User: An isoleucine on a strand, with a loop glycine close by, marks this site on a type II toxin-antitoxin system HicB family antitoxin from Actinomycetes. I want to compare variants of an 80-residue minibinder against it.

Target sequence: MAQKHVLTAVLTPDLDGGYVAQVAELPGAISQGETVEEALVNVREAAELYLEDATAEELAALDAHPVTAAVQVSVG

Starting binder: SLREVLKELASQGTMGWGIARLLLFIYEHPEKIEAYERIVKTFGKRKLDEKTRQLVIEVLRYLAEENELFEKFIKIWESQ

Advisor: The structures and outcomes here are all computed, and no experiment confirms them. Each step is ranked against the running best, initially the starting binder.

User: What does Arg46→Lys do in the binder's loop?

Advisor: It makes binding more likely, by the model, and is carried forward. Arginine hydrogen-bonds to target Gly17, Gln32 and Gly33 and forms a salt bridge with Glu34, whereas lysine bonds to the backbone of target Asp16 and Gly17. The shorter side chain may suit that target loop better.

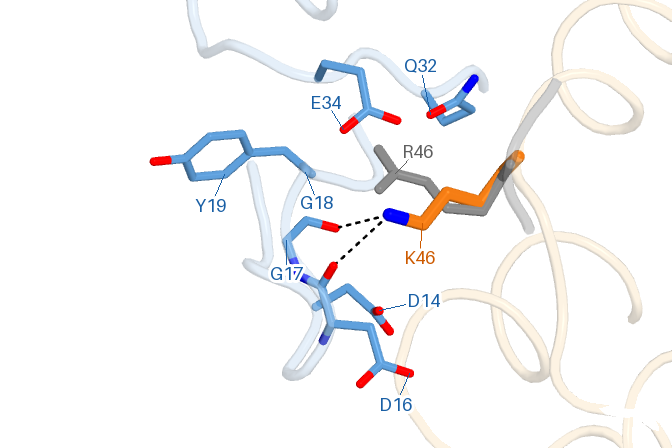
Arg46→Lys, with the old side chain gray, the new one orange, and target residues including Asp16, Gly17 and Glu34 blue. In every panel, a dashed line is a polar contact in that particular model; a bond that most other predictions lack is treated as absent in the text.

User: And Glu31→His with Ile39→Val, both in helix 3?

Advisor: The model rates this pair more likely to bind, so both join the running best. Histidine hydrogen-bonds to target Asp53, where glutamate has no lasting partner. Valine keeps isoleucine's contact with target Ala46 but gives up Leu49. Removing an acid near Asp53 may help, though this step cannot apportion the credit.

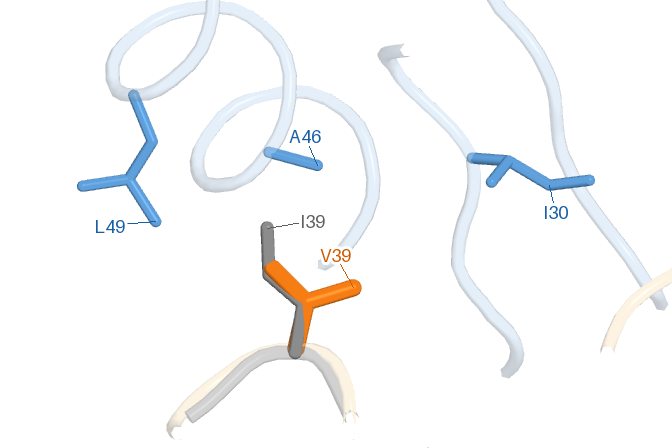
Ile39→Val beside target Ile30, Ala46 and Leu49.

User: How about Thr14→Tyr in helix 2?

Advisor: Predicted binding becomes less likely. Threonine nestles against target Thr12, Pro13, Asp14 and Val20 and bonds to Pro13's backbone. Tyrosine retains only the Thr12 packing, with a bond from its own backbone to Asp14, suggesting the ring is too bulky here.

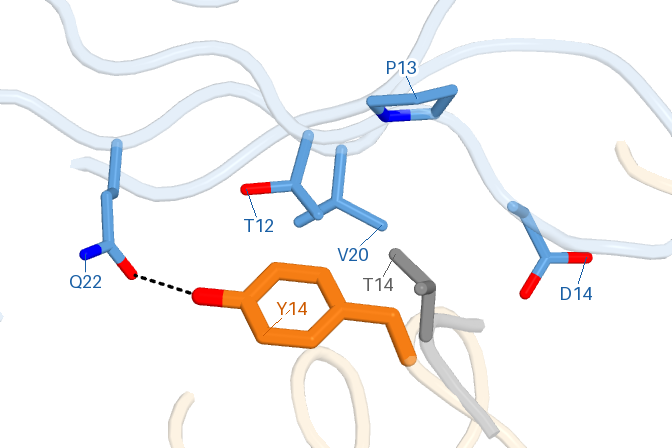
Thr14→Tyr with target Thr12, Pro13, Asp14 and Val20.

User: What happens with Lys46→Ser?

Advisor: This variant is less likely to bind, by the model. Serine rests against target Gln32, losing lysine's bonds to Asp16 and Gly17 and the Glu34 salt bridge it makes in the running best. This acidic patch seems to favor reach and positive charge.

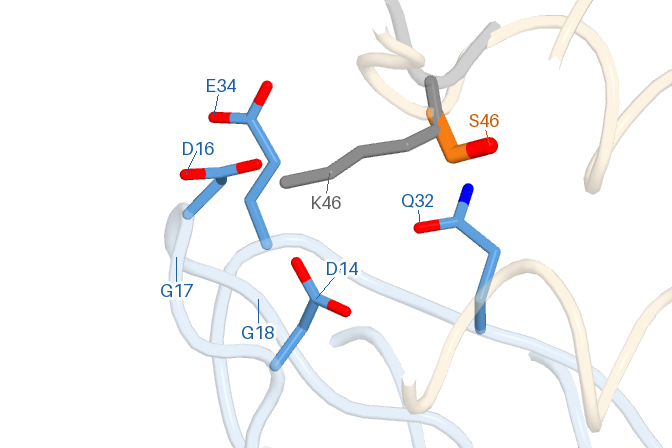
Lys46→Ser near target Asp16, Gly17, Gln32 and Glu34.

User: And Gly18→Leu in the binder's helix 2?

Advisor: Binding is far less likely, by the model. Glycine only grazes target Val20 and Ile30, and with leucine the binder cannot be placed reliably. The helix probably lies too close to the target to admit a large side chain.

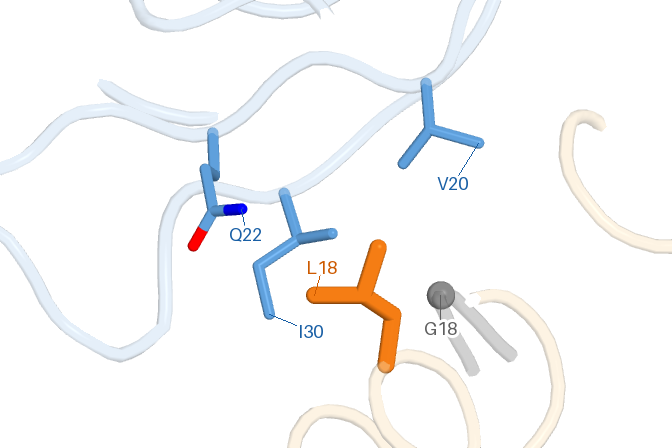
Gly18→Leu with target Val20, Gln22 and Ile30.

User: What about Phe25→Ala, further along that helix?

Advisor: The modelled likelihood of binding falls sharply. Phenylalanine lies against target Gly28 and Tyr50, while alanine hardly reaches Gly28. Since glycine has no side chain, it leaves a surface that a ring can cover and a methyl group presumably cannot.

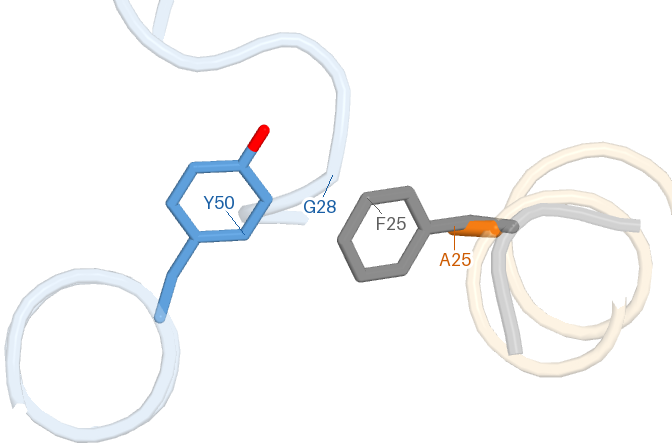
Phe25→Ala beside target Gly28 and Tyr50.

User: How does Lys32→Asp in helix 3 fare?

Advisor: The model finds it much less likely to bind. Lysine forms a salt bridge with target Asp53 and a hydrogen bond to Tyr50's backbone. Aspartate holds neither, and its negative charge may be repelled by Asp53.

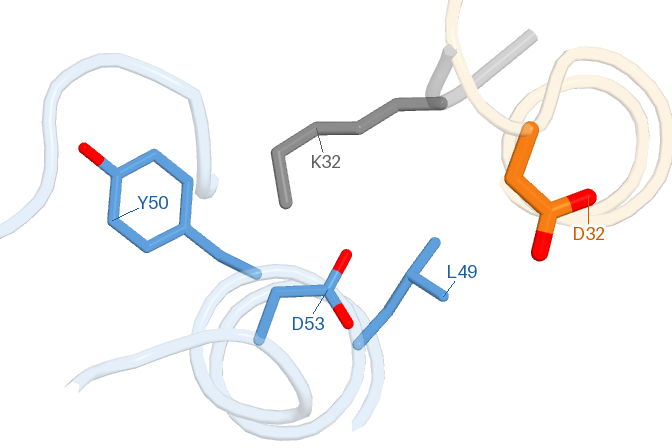
Lys32→Asp near target Leu49, Tyr50 and Asp53.

User: And Lys45→Ala, at the end of that helix?

Advisor: It is about as likely to bind, by the model, and the running best stands. Lysine merely brushes target Gln32 and alanine has no stable contact, so there appears to be little to lose.

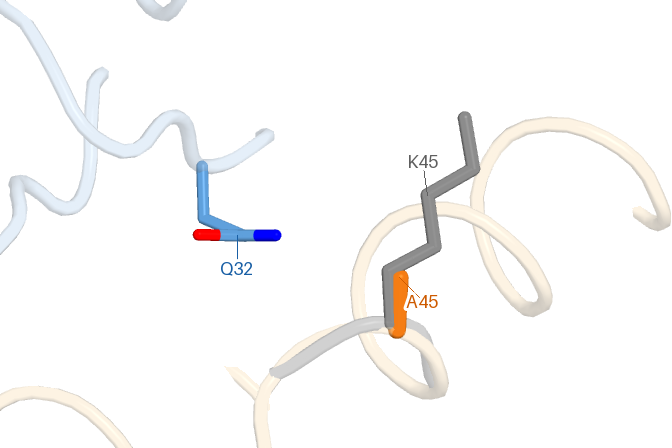
Lys45→Ala with target Gln32.

User: What comes of Phe25→Tyr together with Phe43→Pro in helix 3?

Advisor: Together they make predicted binding far less likely. In the running best, binder Phe25 covers target Gly28 and Tyr50, and binder Phe43 lies along target Ile30, Ser31 and Gln32. The variant has no dependable placement. Proline can disrupt a helix, but either substitution could be responsible.

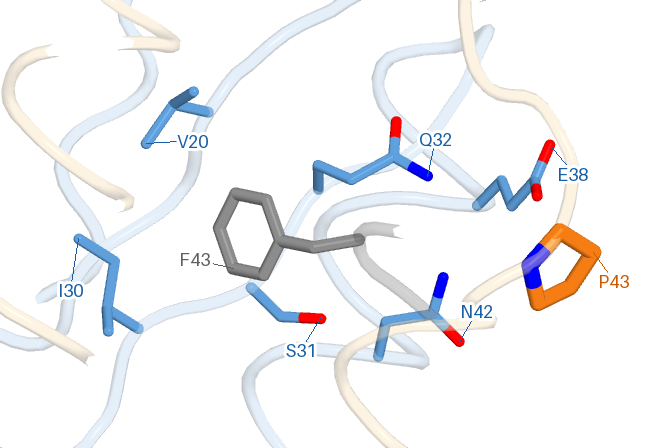
Phe43→Pro, laid onto the earlier design's pose, with target Ile30, Ser31 and Gln32.

User: What about Phe25→Ile alone?

Advisor: By the model, it is less likely to bind. Isoleucine keeps target Gly28 and picks up Ile30 but loses Tyr50. The setback is smaller than with alanine, suggesting that nonpolar bulk partly replaces the ring.

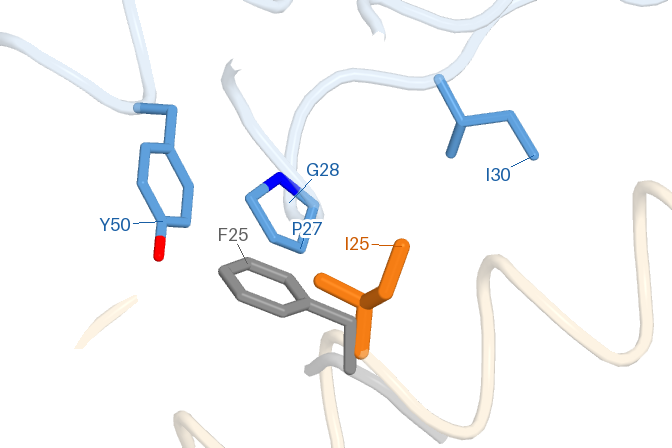
Phe25→Ile among target Gly28, Ile30 and Tyr50.

User: And Phe43→Tyr with Lys45→Tyr?

Advisor: The computed chance of binding drops steeply. Phenylalanine's packing along target Ile30 to Gln32 and lysine's light touch on Gln32 give way to an uncertain arrangement. The added hydroxyl at binder position 43 might not fit, but its effect is not isolated.

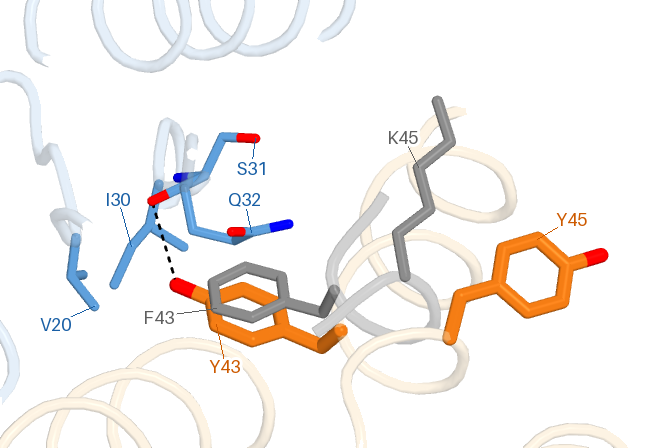
Phe43→Tyr and Lys45→Tyr with target Val20, Ile30, Ser31 and Gln32.

User: What does Lys32→Gln do?

Advisor: It leaves the design far less likely to bind, by the model. Glutamine hydrogen-bonds to target Asp53, but the salt bridge and the bond to Tyr50's backbone are gone. Alongside the aspartate result, this points to a need for positive charge.

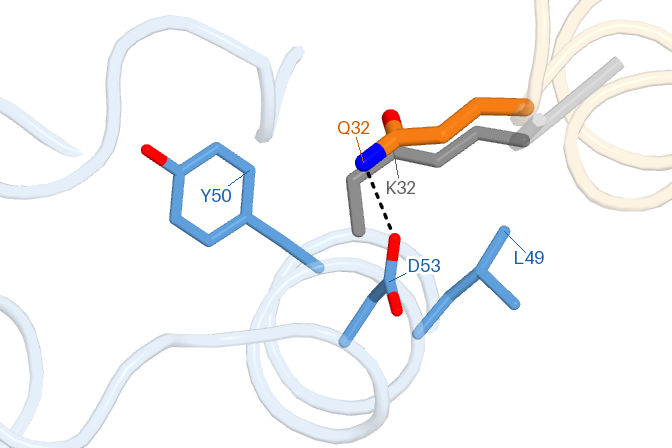
Lys32→Gln beside target Leu49, Tyr50 and Asp53.

User: How about Trp17→Leu in helix 2, with Phe43→Gln?

Advisor: The model judges this combination much less likely to bind. Leucine loses tryptophan's hold on target Val20 and Gln22, while glutamine keeps target Ser31 but loses Ile30 and Gln32. Both substitutions remove aromatic surface from the target's strands, so both may contribute.

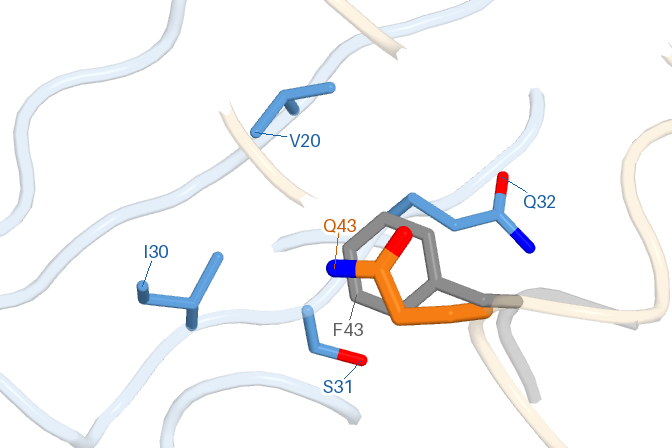
Phe43→Gln near target Ile30, Ser31 and Gln32.

User: And Val39→Trp?

Advisor: Binding becomes far less likely in the prediction. Valine sits against target Ala46, whereas the tryptophan variant finds no convincing position. A space that accepts valine or isoleucine is probably too tight for tryptophan.

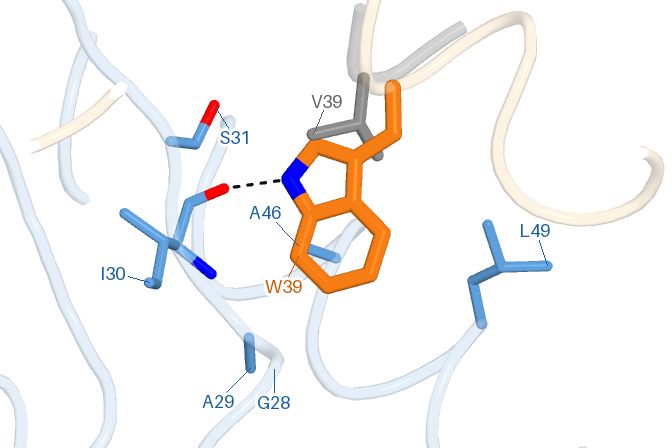
Val39→Trp with target Ile30, Ala46 and Leu49.

User: What happens with Phe43→Ile alone?

Advisor: That design is far less likely to bind, by the model. Isoleucine meets the same target residues, Ile30, Ser31 and Gln32, so those contacts do not explain the drop. Elsewhere, binder Thr14 loses target Thr12 and Pro13, hinting that the flat ring helps seat the whole binder.

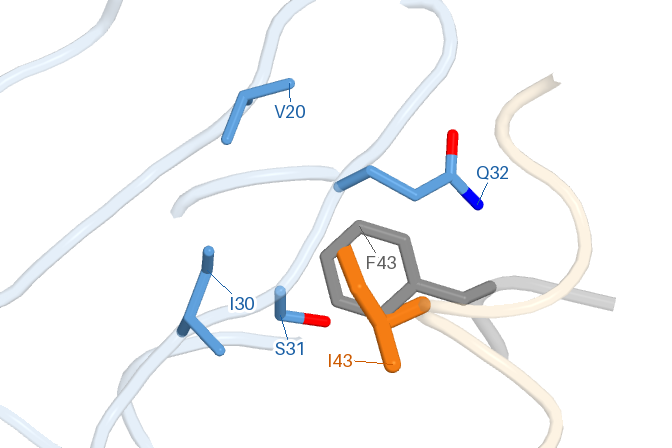
Phe43→Ile beside target Ile30, Ser31 and Gln32.

User: And His31→Lys?

Advisor: The predicted likelihood of binding is essentially unchanged, and histidine stays. Lysine lacks histidine's hydrogen bond to target Asp53 and gains no regular partner, so that bond seems to matter little.

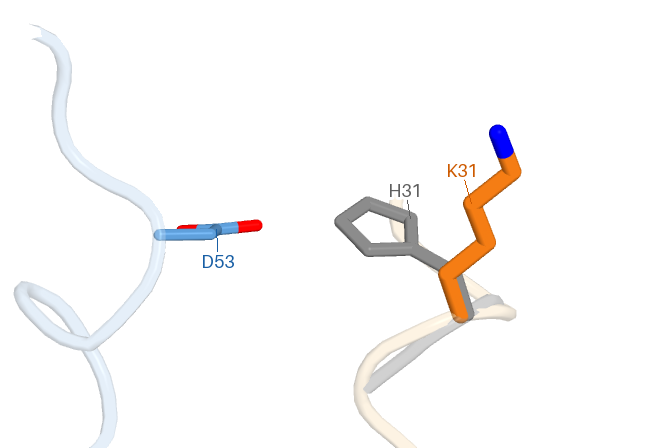
His31→Lys with target Asp53.

User: What about Arg21→Lys with Phe25→His, both in helix 2?

Advisor: This pair is less likely to bind, by the model. Lysine settles on target Ile30, which arginine only skims. Histidine keeps target Gly28 and Tyr50, but binder Tyr36 loses target Gly28 and binder Leu22 loses target Ile30. The smaller, more polar ring may loosen its neighbors, though lysine's share is unknown.

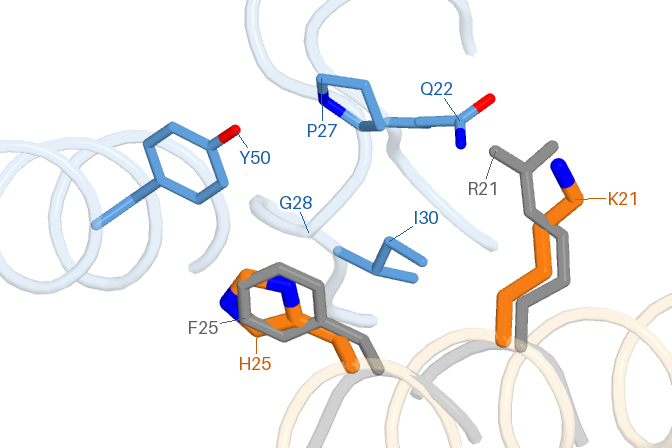
Arg21→Lys and Phe25→His near target Gly28, Ile30 and Tyr50.

User: How does Arg38→Glu in helix 3 fare?

Advisor: The model makes binding less likely. Arginine forms a salt bridge with target Glu45, while glutamate finds no lasting contact, plausibly because the two acids repel.

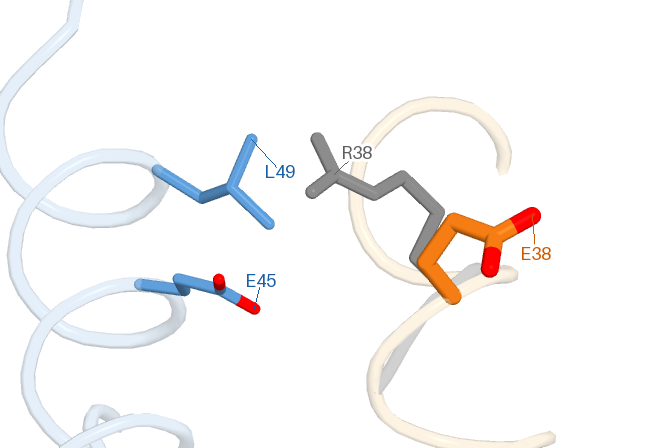
Arg38→Glu beside target Glu45 and Leu49.

User: And Arg21→Glu?

Advisor: It is more likely to bind, by the model, and becomes the running best. Arginine only skims target Gln22, Pro27 and Ile30, whereas glutamate lies against Ile30. Binder Trp17 also gains target Ile30, and binder Arg38 gains target Leu49. With no salt bridge to the glutamate, closer packing is a plausible explanation.

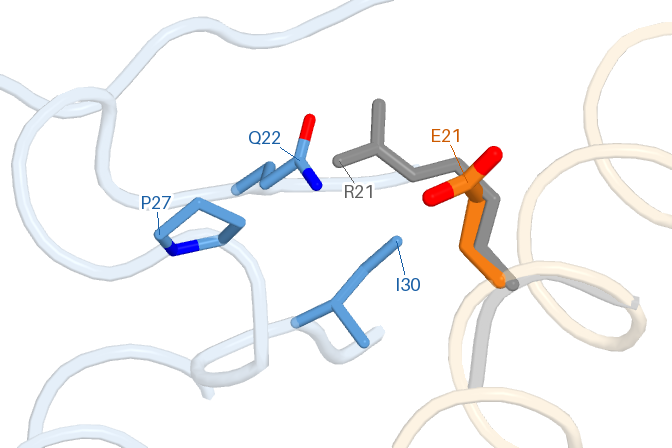
Arg21→Glu with target Gln22, Pro27 and Ile30.

User: Which design ranks highest overall?

Advisor: The one carrying Arg21→Glu, Glu31→His, Ile39→Val and Arg46→Lys. By the model, it is far more likely to bind than the start, and its interface is predicted with confidence.

Its sequence: SLREVLKELASQGTMGWGIAELLLFIYEHPHKIEAYERVVKTFGKKKLDEKTRQLVIEVLRYLAEENELFEKFIKIWESQ

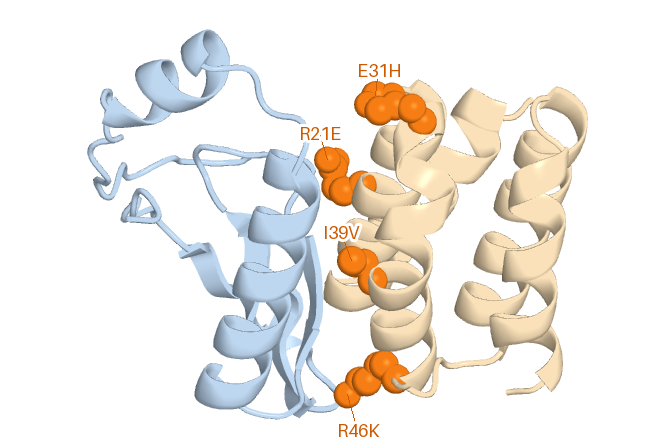
The whole final complex, with the target pale blue, the binder pale orange and side chains that differ from the start as orange spheres.

User: So what does this target want from a binder?

Advisor: The predictions favor close packing on the target's strands and the neighboring loop. That means binder Phe43 along target Ile30 to Gln32, binder Phe25 over target Gly28 and Tyr50, and a compact binder Thr14 by target Pro13. Binder Met15, Trp17, Leu22 and Tyr36 add contacts, though none is tested alone, and glutamate is preferred to arginine at binder position 21.

They also favor positive side chains facing the target's acids: binder Lys32 at target Asp53 above all, then binder Arg38 at target Glu45 and binder Lys46 by target Asp16 and Glu34. Binder positions 31 and 45 appear more tolerant. The predictions argue against large side chains at binder positions 14, 18 and 39, removing the positive charge at 32, 38 or 46, and replacing the phenylalanine at 25 or 43.